Q: What is the target?

A: It is a DUF370 domain-containing protein from Natranaerobius, possibly just one domain of it.

Q: Where does the binder sit?

A: On a surface of helices and strands, where hydrophobic target residues such as valine, isoleucine and phenylalanine lie alongside charged ones. All structures and binding effects described here are computed, not measured.

Q: These are the starting sequences.

Target: MFVHIGDNIVLPIKEIVGIFDISVLEDKATRDFLKISEEEGFVKNNKYDNRERSFVLTGQNIYFSPITSVTLKKRIEKIYNQQDGDLFEQEEEDEIDNT

Binder, a 69-residue minibinder: QESEEEEKLFEEAKELIKKAGVDVENAEAIEKYLEELKENQFPEDEKEFFRLYAAAKLILIGFRRAARQ

Predicted structure:
Amino acid sequence: MFVHIGDNIVLPIKEIVGIFDISVLEDKATRDFLKISEEEGFVKNNKYDNRERSFVLTGQNIYFSPITSVTLKKRIEKIYNQQDGDLFEQEEEDEIDNT
Amino acid sequence: QESEEEEKLFEEAKELIKKAGVDVENAEAIEKYLEELKENQFPEDEKEFFRLYAAAKLILIGFRRAARQ
């Protein structure tokens, strides 16, 4: 089972440890950890173009995503419920912020 | 300047993990703790989980850097 996290990146869901809103970077320890992680080569799609909305933590690597953590978590829930996921739920439309 | 900030960061990480009851001078103990954290996919308290995960990972990074010397 795989989830698309934006920027043409697809991740195996079983490798995802957690998904965090970009606002956790307001914490200094988090910023320092990510800086060191980047130096060690664990950050894989680092563009730093202010479009990041979340970051995805896997067992080995960290990925930034333009998609919010709430939206990504809901996608994963639907995939687990649908076993390779057709998305028939109307709730997804509310998350897309279709204005 | 960066070296001092990094040293403080690594020491803070060790103190946090030591409070969790893990031998912070034993790389295998840290690896085991990190694997236990990863088994709790999508934790309820994301901020606390991330703090613990980041701290454990930093300790392992410190061991890797020392070994590369």
């Amino acid at each position: 089972m795989f989830v698309h996290i934006g920027d043409n990146i697809v991740l195996p869901i079983k490798e995802i440890v957690g998904i965090f809103d970009i606002s956790v970077l307001e914490d200094k320890a988090t910023r320092d950890f990510l800086k060191i992680s980047e130096e060690e080569g664990f950050v894989k799609n680092n563009k730093y173009d202010n479009r990041e909305r979340s970051f995805v933590l896997t067992g080995q690597n960290i990925y930034f995503s333009p998609i919010t953590s709430v939206t990504l978590k809901k996608r994963i829930e639907k995939i687990y419920n649908q076993q390779d996921g057709d998305l028939f739920e109307q709730e997804e439309e509310d998350e897309i912020d279709n204005t | 300047q960066e070296s001092e900030e990094e040293e403080k960061l690594f020491e803070e990480a060790k103190e946090l993990i030591k409070k969790a009851g893990v031998d912070v001078e034993n790389a295998e103990a840290i690896e085991k703790y990190l694997e236990e954290l990863k088994e709790n996919q999508f934790p309820e308290d994301e901020k606390e989980f991330f703090r613990l995960y980041a701290a454990a990972k930093l300790i392992l990074i410190g061991f890797r850097r020392a070994a590369r010397q």

What happens in the first step, with asparagine in place of the binder's Asp45?

A: The modelled interaction gets stronger, and this becomes the working design. The swap removes a negative charge from a loop, but neither side chain holds a steady contact with the target. Binder Tyr53 even loses its hydrogen bond to the backbone of target Thr58, so the contacts don't explain the gain.

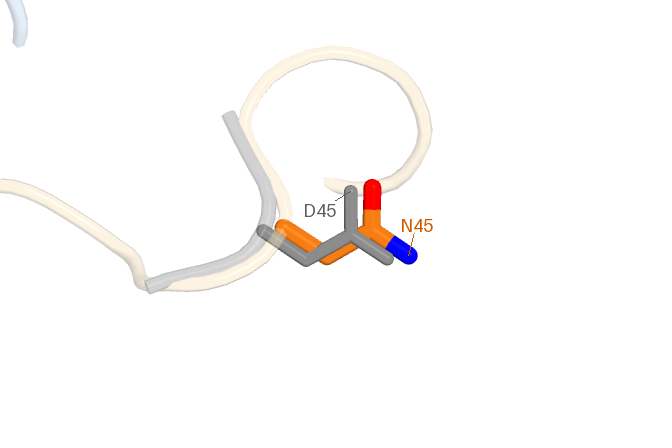
Asparagine in place of Asp45, with no target residue near enough to draw; close-ups show old side chains in gray, new ones in orange and target residues in blue. Dashes in these pictures mark polar contacts in a single prediction; the discussion ignores those that don't recur across predictions.

Q: What about leucine in place of the binder's Phe42, with histidine in place of Ile61?

A: That is expected to be a weaker binder, so neither swap is kept. Leucine gives up the loop's contacts with target Ile16, Val17, Ile19 and Ile76. Histidine hydrogen-bonds to target Glu40 but no longer reaches Ile36, and binder Arg65 and Arg68 lose salt bridges. Either swap could be responsible.

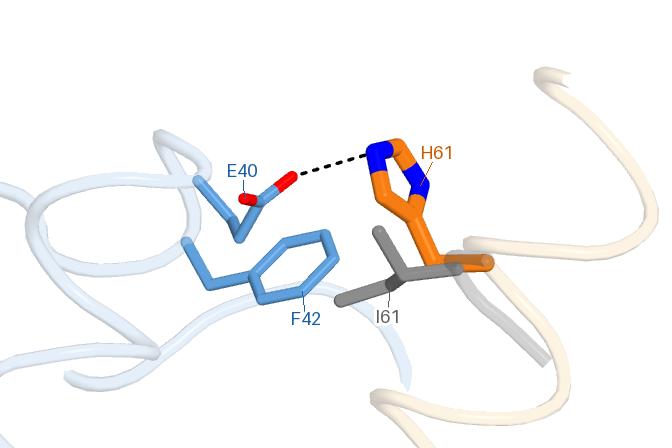
Histidine in place of Ile61 near target Glu40 and Phe42, with the old binder laid onto the new pose.

Q: And methionine in place of Tyr53, in the binder's third helix?

A: The modelled interaction weakens, and tyrosine stays. Methionine keeps contact with target Leu57 and adds Val17, but binder Phe42 and Lys57 each lose contacts, despite a new hydrogen bond from Lys57. A flexible chain may support this area less well than a flat ring.

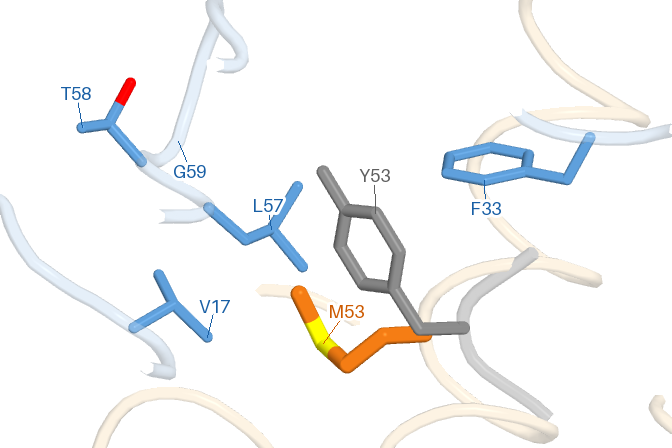
Methionine in place of Tyr53, among target Val17, Phe33, Leu57, Thr58 and Gly59.

Q: Suppose the binder has lysine in place of Glu6 and methionine in place of Leu58?

A: A weaker binder is expected, and both are dropped. Lysine turns a like-charge encounter with target Glu39 into a salt bridge, but both positions lose touch with target Ile36. That hydrophobic contact may be worth more than the new charge pair.

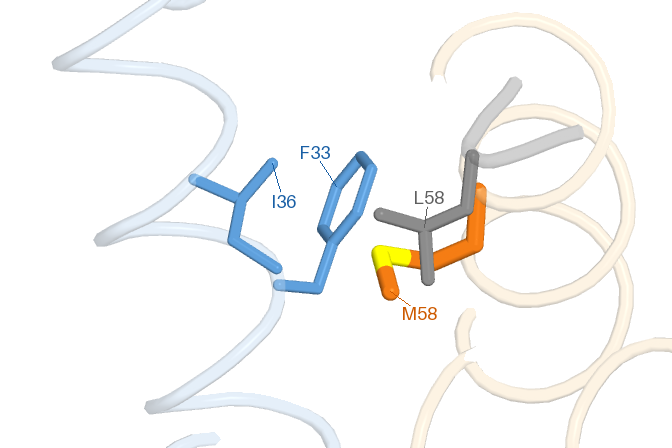
Methionine in place of Leu58, beside target Phe33 and Ile36.

Q: What does proline in place of the binder's Arg68 do?

A: Predicted binding is about the same, and the working design keeps arginine. The salt bridge to target Glu40 disappears, so it seems dispensable. Proline usually disrupts a helix, but this close to the chain's end there is probably little to disrupt.

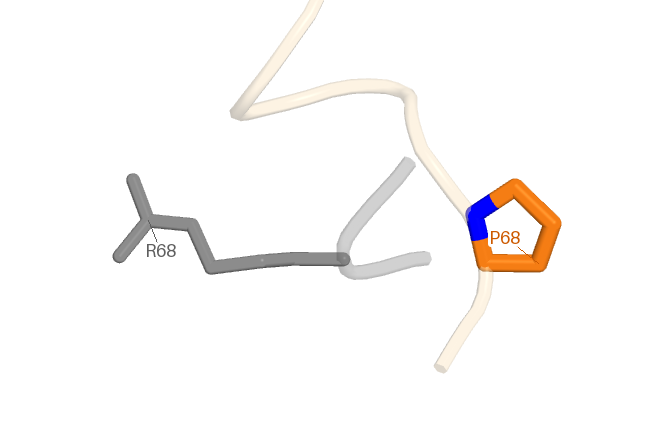
Proline in place of Arg68, with the old binder laid onto the new pose and no target residue near enough to draw.

Q: How does isoleucine in place of the binder's Glu46 fare?

A: The modelled interaction gets weaker, so glutamate remains. Both side chains rest against target Phe20, but only glutamate can form the salt bridge with target Lys73. Losing that pairing is a plausible cause, though a backbone hydrogen bond between binder Phe42 and target Val17 also goes.

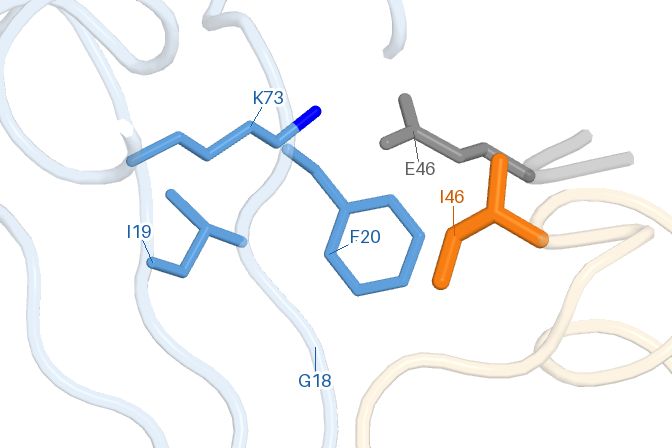
Isoleucine in place of Glu46, near target Phe20 and Lys73.

Q: What comes of glycine in place of the binder's Gln41, plus leucine in place of Phe50?

A: This is expected to be a stronger binder, and both swaps enter the working design. The pose shifts, and the loop lets go: glycine lacks glutamine's hydrogen bonds to the backbone of target Ile13 and Ile16, and binder Phe42 loses its hold too. Leucine trades target Phe33 for Val24 while keeping Phe20, Thr30 and Phe55.

Binder Tyr53 now reaches target Val17, and binder Lys57 hydrogen-bonds to the backbone of target Gly59. The third helix may be seating better, but neither swap can be credited alone.

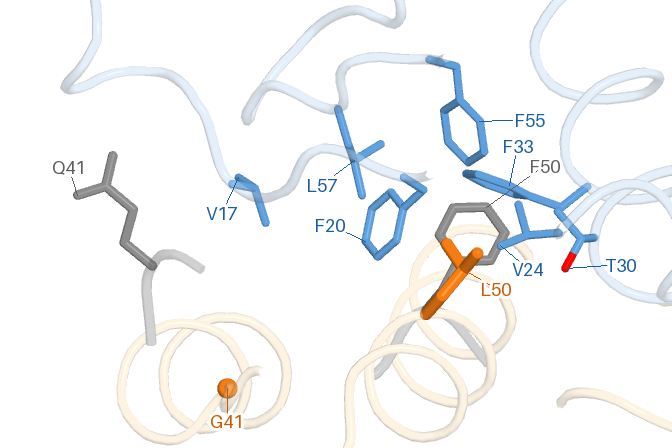
Leucine in place of Phe50 and glycine in place of Gln41, with target residues including Phe20, Val24, Phe33 and Phe55.

Q: In that pose, what about leucine in place of the binder's Phe42 by itself?

A: The modelled interaction is essentially unchanged, and phenylalanine is retained. Neither residue steadily touches the target now. This cannot settle the earlier pairing with histidine, when the loop was still engaged.

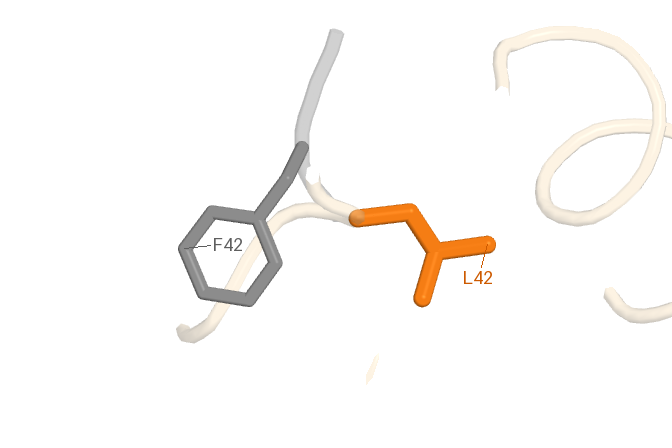
Leucine in place of Phe42, with no target residue close enough to draw.

Q: And tryptophan in place of the binder's Glu46?

A: A far weaker binder is expected, and the swap is discarded. Like isoleucine, tryptophan touches target Phe20 but forfeits the salt bridge to Lys73. Both results suggest that the charge matters, and the bulky ring may be an added burden.

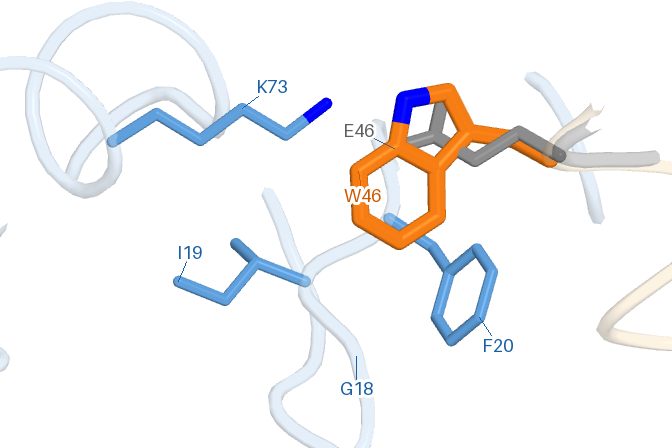
Tryptophan in place of Glu46, near target Phe20 and Lys73.

Q: What if the binder takes phenylalanine in place of Leu50 and lysine in place of Arg51?

A: The modelled interaction gets much weaker, so neither carries forward. The ring gains target Phe33 and Leu57 but loses Val24, while lysine fails to keep arginine's salt bridge to target Asp27. This fits a preference for leucine at binder position 50, although the second swap could account for the decline.

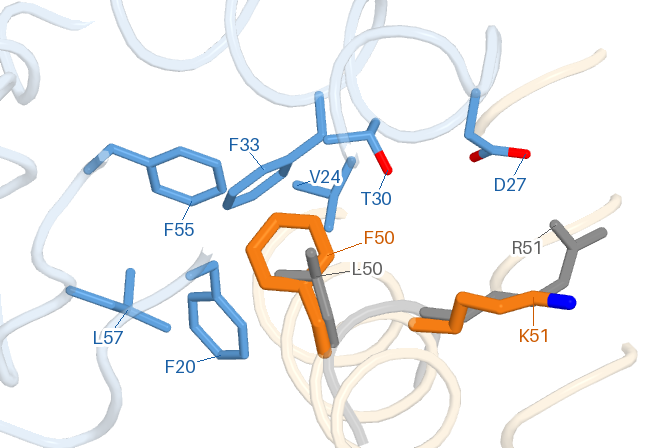
Phenylalanine in place of Leu50 and lysine in place of Arg51, with target residues including Val24, Asp27 and Phe33.

Q: How about arginine in place of the binder's Glu6, with glutamine in place of Arg68?

A: That design is expected to bind more weakly and is set aside. The new arginine pairs with target Glu39 and keeps touching Ile36, but sits near the like charge of Lys35. Glutamine loses the salt bridge to target Glu40. That loss was tolerated with proline, which hints at position 6 as the problem without isolating it.

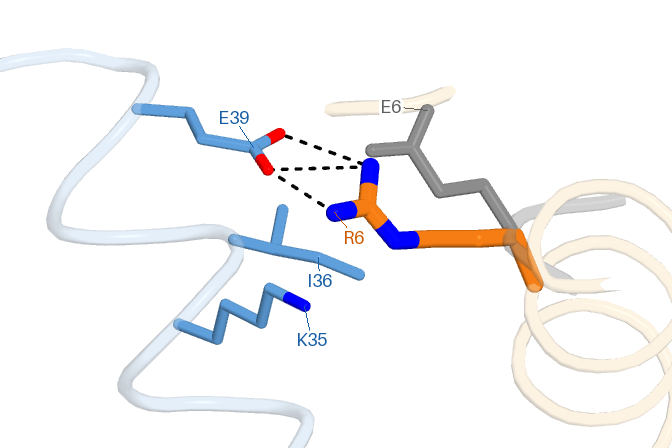
Arginine in place of Glu6, beside target Lys35, Ile36 and Glu39.

Q: What follows from alanine in place of the binder's Leu9 and isoleucine in place of Lys38?

A: The modelled interaction strengthens, and the working design takes both. Alanine stays against target Asp32 but releases Ile36, which binder Phe10 now contacts. Isoleucine meets target Val17 as lysine did, offering it a wholly nonpolar neighbor. Binder Tyr53 also regains its hydrogen bond to the backbone of target Thr58. A closer fit in the first helix or a better hydrophobic match in the second could explain the gain.

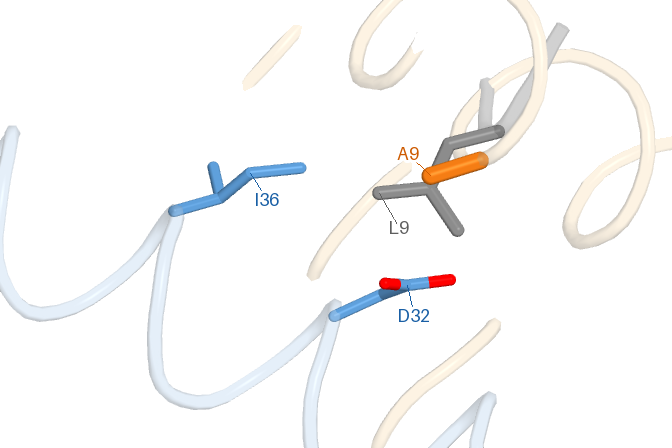
Alanine in place of Leu9, near target Asp32 and Ile36.

Q: And serine in place of the binder's Phe10?

A: It is expected to be a much weaker binder, so phenylalanine stays. Small, polar serine loses the contact with target Ile36. Binder Tyr53 and Lys57 also lose their hydrogen bonds to the target's backbone, suggesting that the ring helps position the binder as a whole.

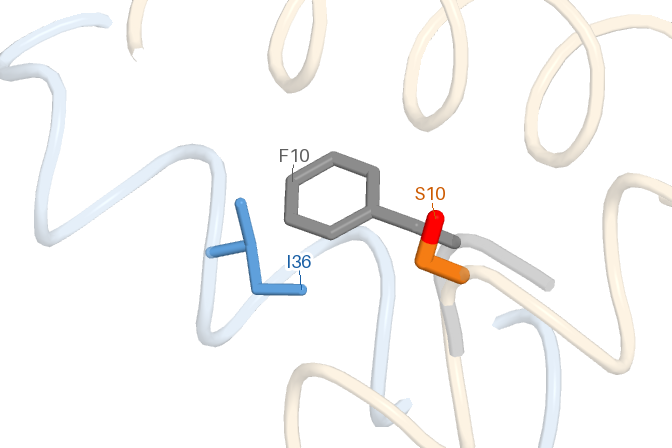
Serine in place of Phe10, near target Ile36.

Q: What does phenylalanine in place of the binder's Tyr53 change?

A: The modelled interaction holds about level, and the working design keeps tyrosine. The ring still lies against target Val17, Phe33 and Leu57, and only the hydrogen bond to Thr58 goes. Taken with the methionine result, this suggests the ring matters more than the hydroxyl.

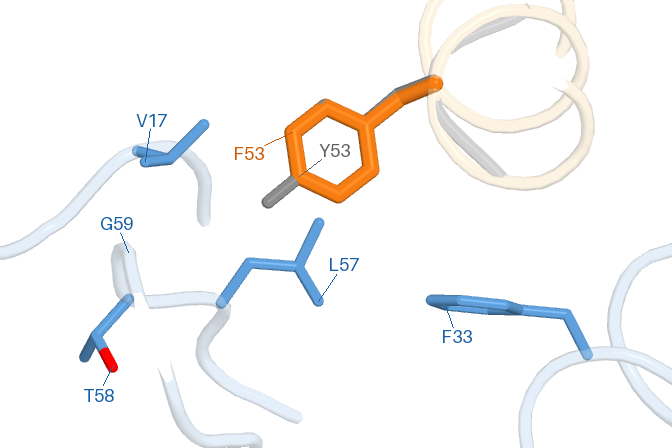
Phenylalanine in place of Tyr53, among target Val17, Phe33, Leu57, Thr58 and Gly59.

Q: Suppose the binder has valine in place of Ile61 and tyrosine in place of Arg65?

A: The modelled interaction becomes far weaker, and neither is kept. Isoleucine nestled against target Ile36, Glu40 and Phe42, whereas the shorter valine only grazes Ile36. Tyrosine hydrogen-bonds to target Glu40 but cannot replace arginine's salt bridges to Glu39 and Glu40. New salt bridges from binder Arg51 and Arg64 apparently don't compensate, and either swap could carry the cost.

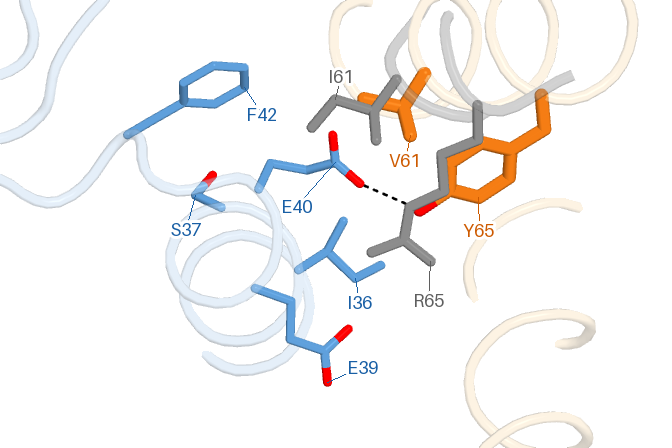
Valine in place of Ile61 and tyrosine in place of Arg65, near target Ile36, Glu39, Glu40 and Phe42.

Q: What about leucine in place of the binder's Ile17?

A: No real change in binding is expected, and isoleucine remains. Neither of these similar side chains steadily contacts the target. Binder Glu46 slips away from target Phe20, at no evident cost.

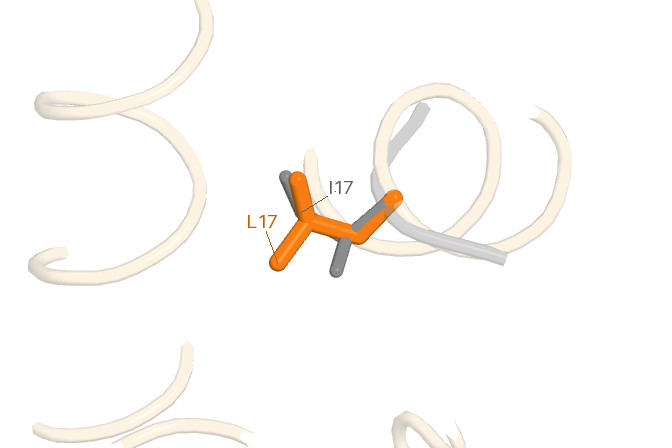
Leucine in place of Ile17, with no target residue close enough to draw.

Q: And leucine in place of the binder's Phe42 together with phenylalanine in place of Tyr53?

A: The modelled interaction stays much the same, as with each swap separately, and the working design stands. The loop residue remains clear of the target, while the ring keeps its hydrophobic neighbors and loses the hydrogen bond to target Thr58.

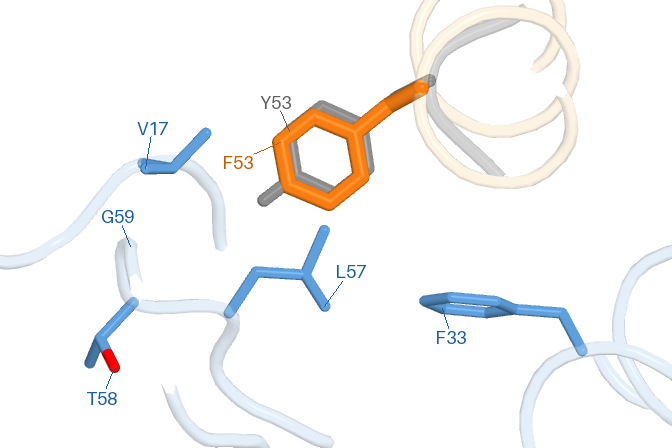
Phenylalanine in place of Tyr53, with target Val17, Phe33, Leu57, Thr58 and Gly59.

Q: Which design comes out best overall?

A: The one carrying Ala9, Ile38, Gly41, Asn45 and Leu50. It is expected to be a far stronger binder than the starting design, and its interface is predicted with confidence.

Its sequence is: QESEEEEKAFEEAKELIKKAGVDVENAEAIEKYLEELIENGFPENEKEFLRLYAAAKLILIGFRRAARQ

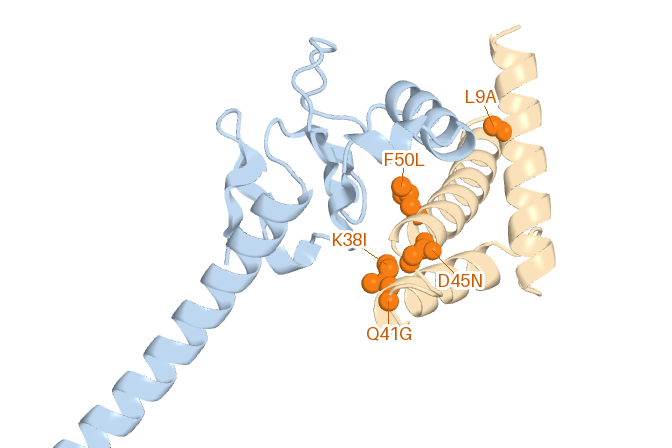
The final complex, with the target pale blue, the binder pale orange and side chains that differ from the start as orange spheres.

Q: So what does this target want from a binder?

A: The predictions favor a hydrophobic face on the third helix, with charged partners at its edges. Binder Phe49, Leu50, Ala54, Leu58 and Ile61 cover the target surface around Val17, Phe20, Phe33 and Ile36, with an aromatic ring at binder position 53. The clearest single-swap evidence supports that ring, a large hydrophobic residue such as Phe10 against target Ile36, and glutamate at position 46 facing target Lys73.

Paired swaps give less certain support for binder Ala9, Ile38, Gly41, Leu50 and Ile61, and for Arg65 opposite target Glu39 and Glu40. Asn45 is favored for reasons the contacts don't reveal. Binder positions 17 and 68, and 42 in the final pose, tolerate the swaps tried.

The predictions argue against a hydrophobic residue at binder position 46, a small polar one at 10, or methionine at 53. They also caution against giving up hydrophobic contact for an extra salt bridge or hydrogen bond.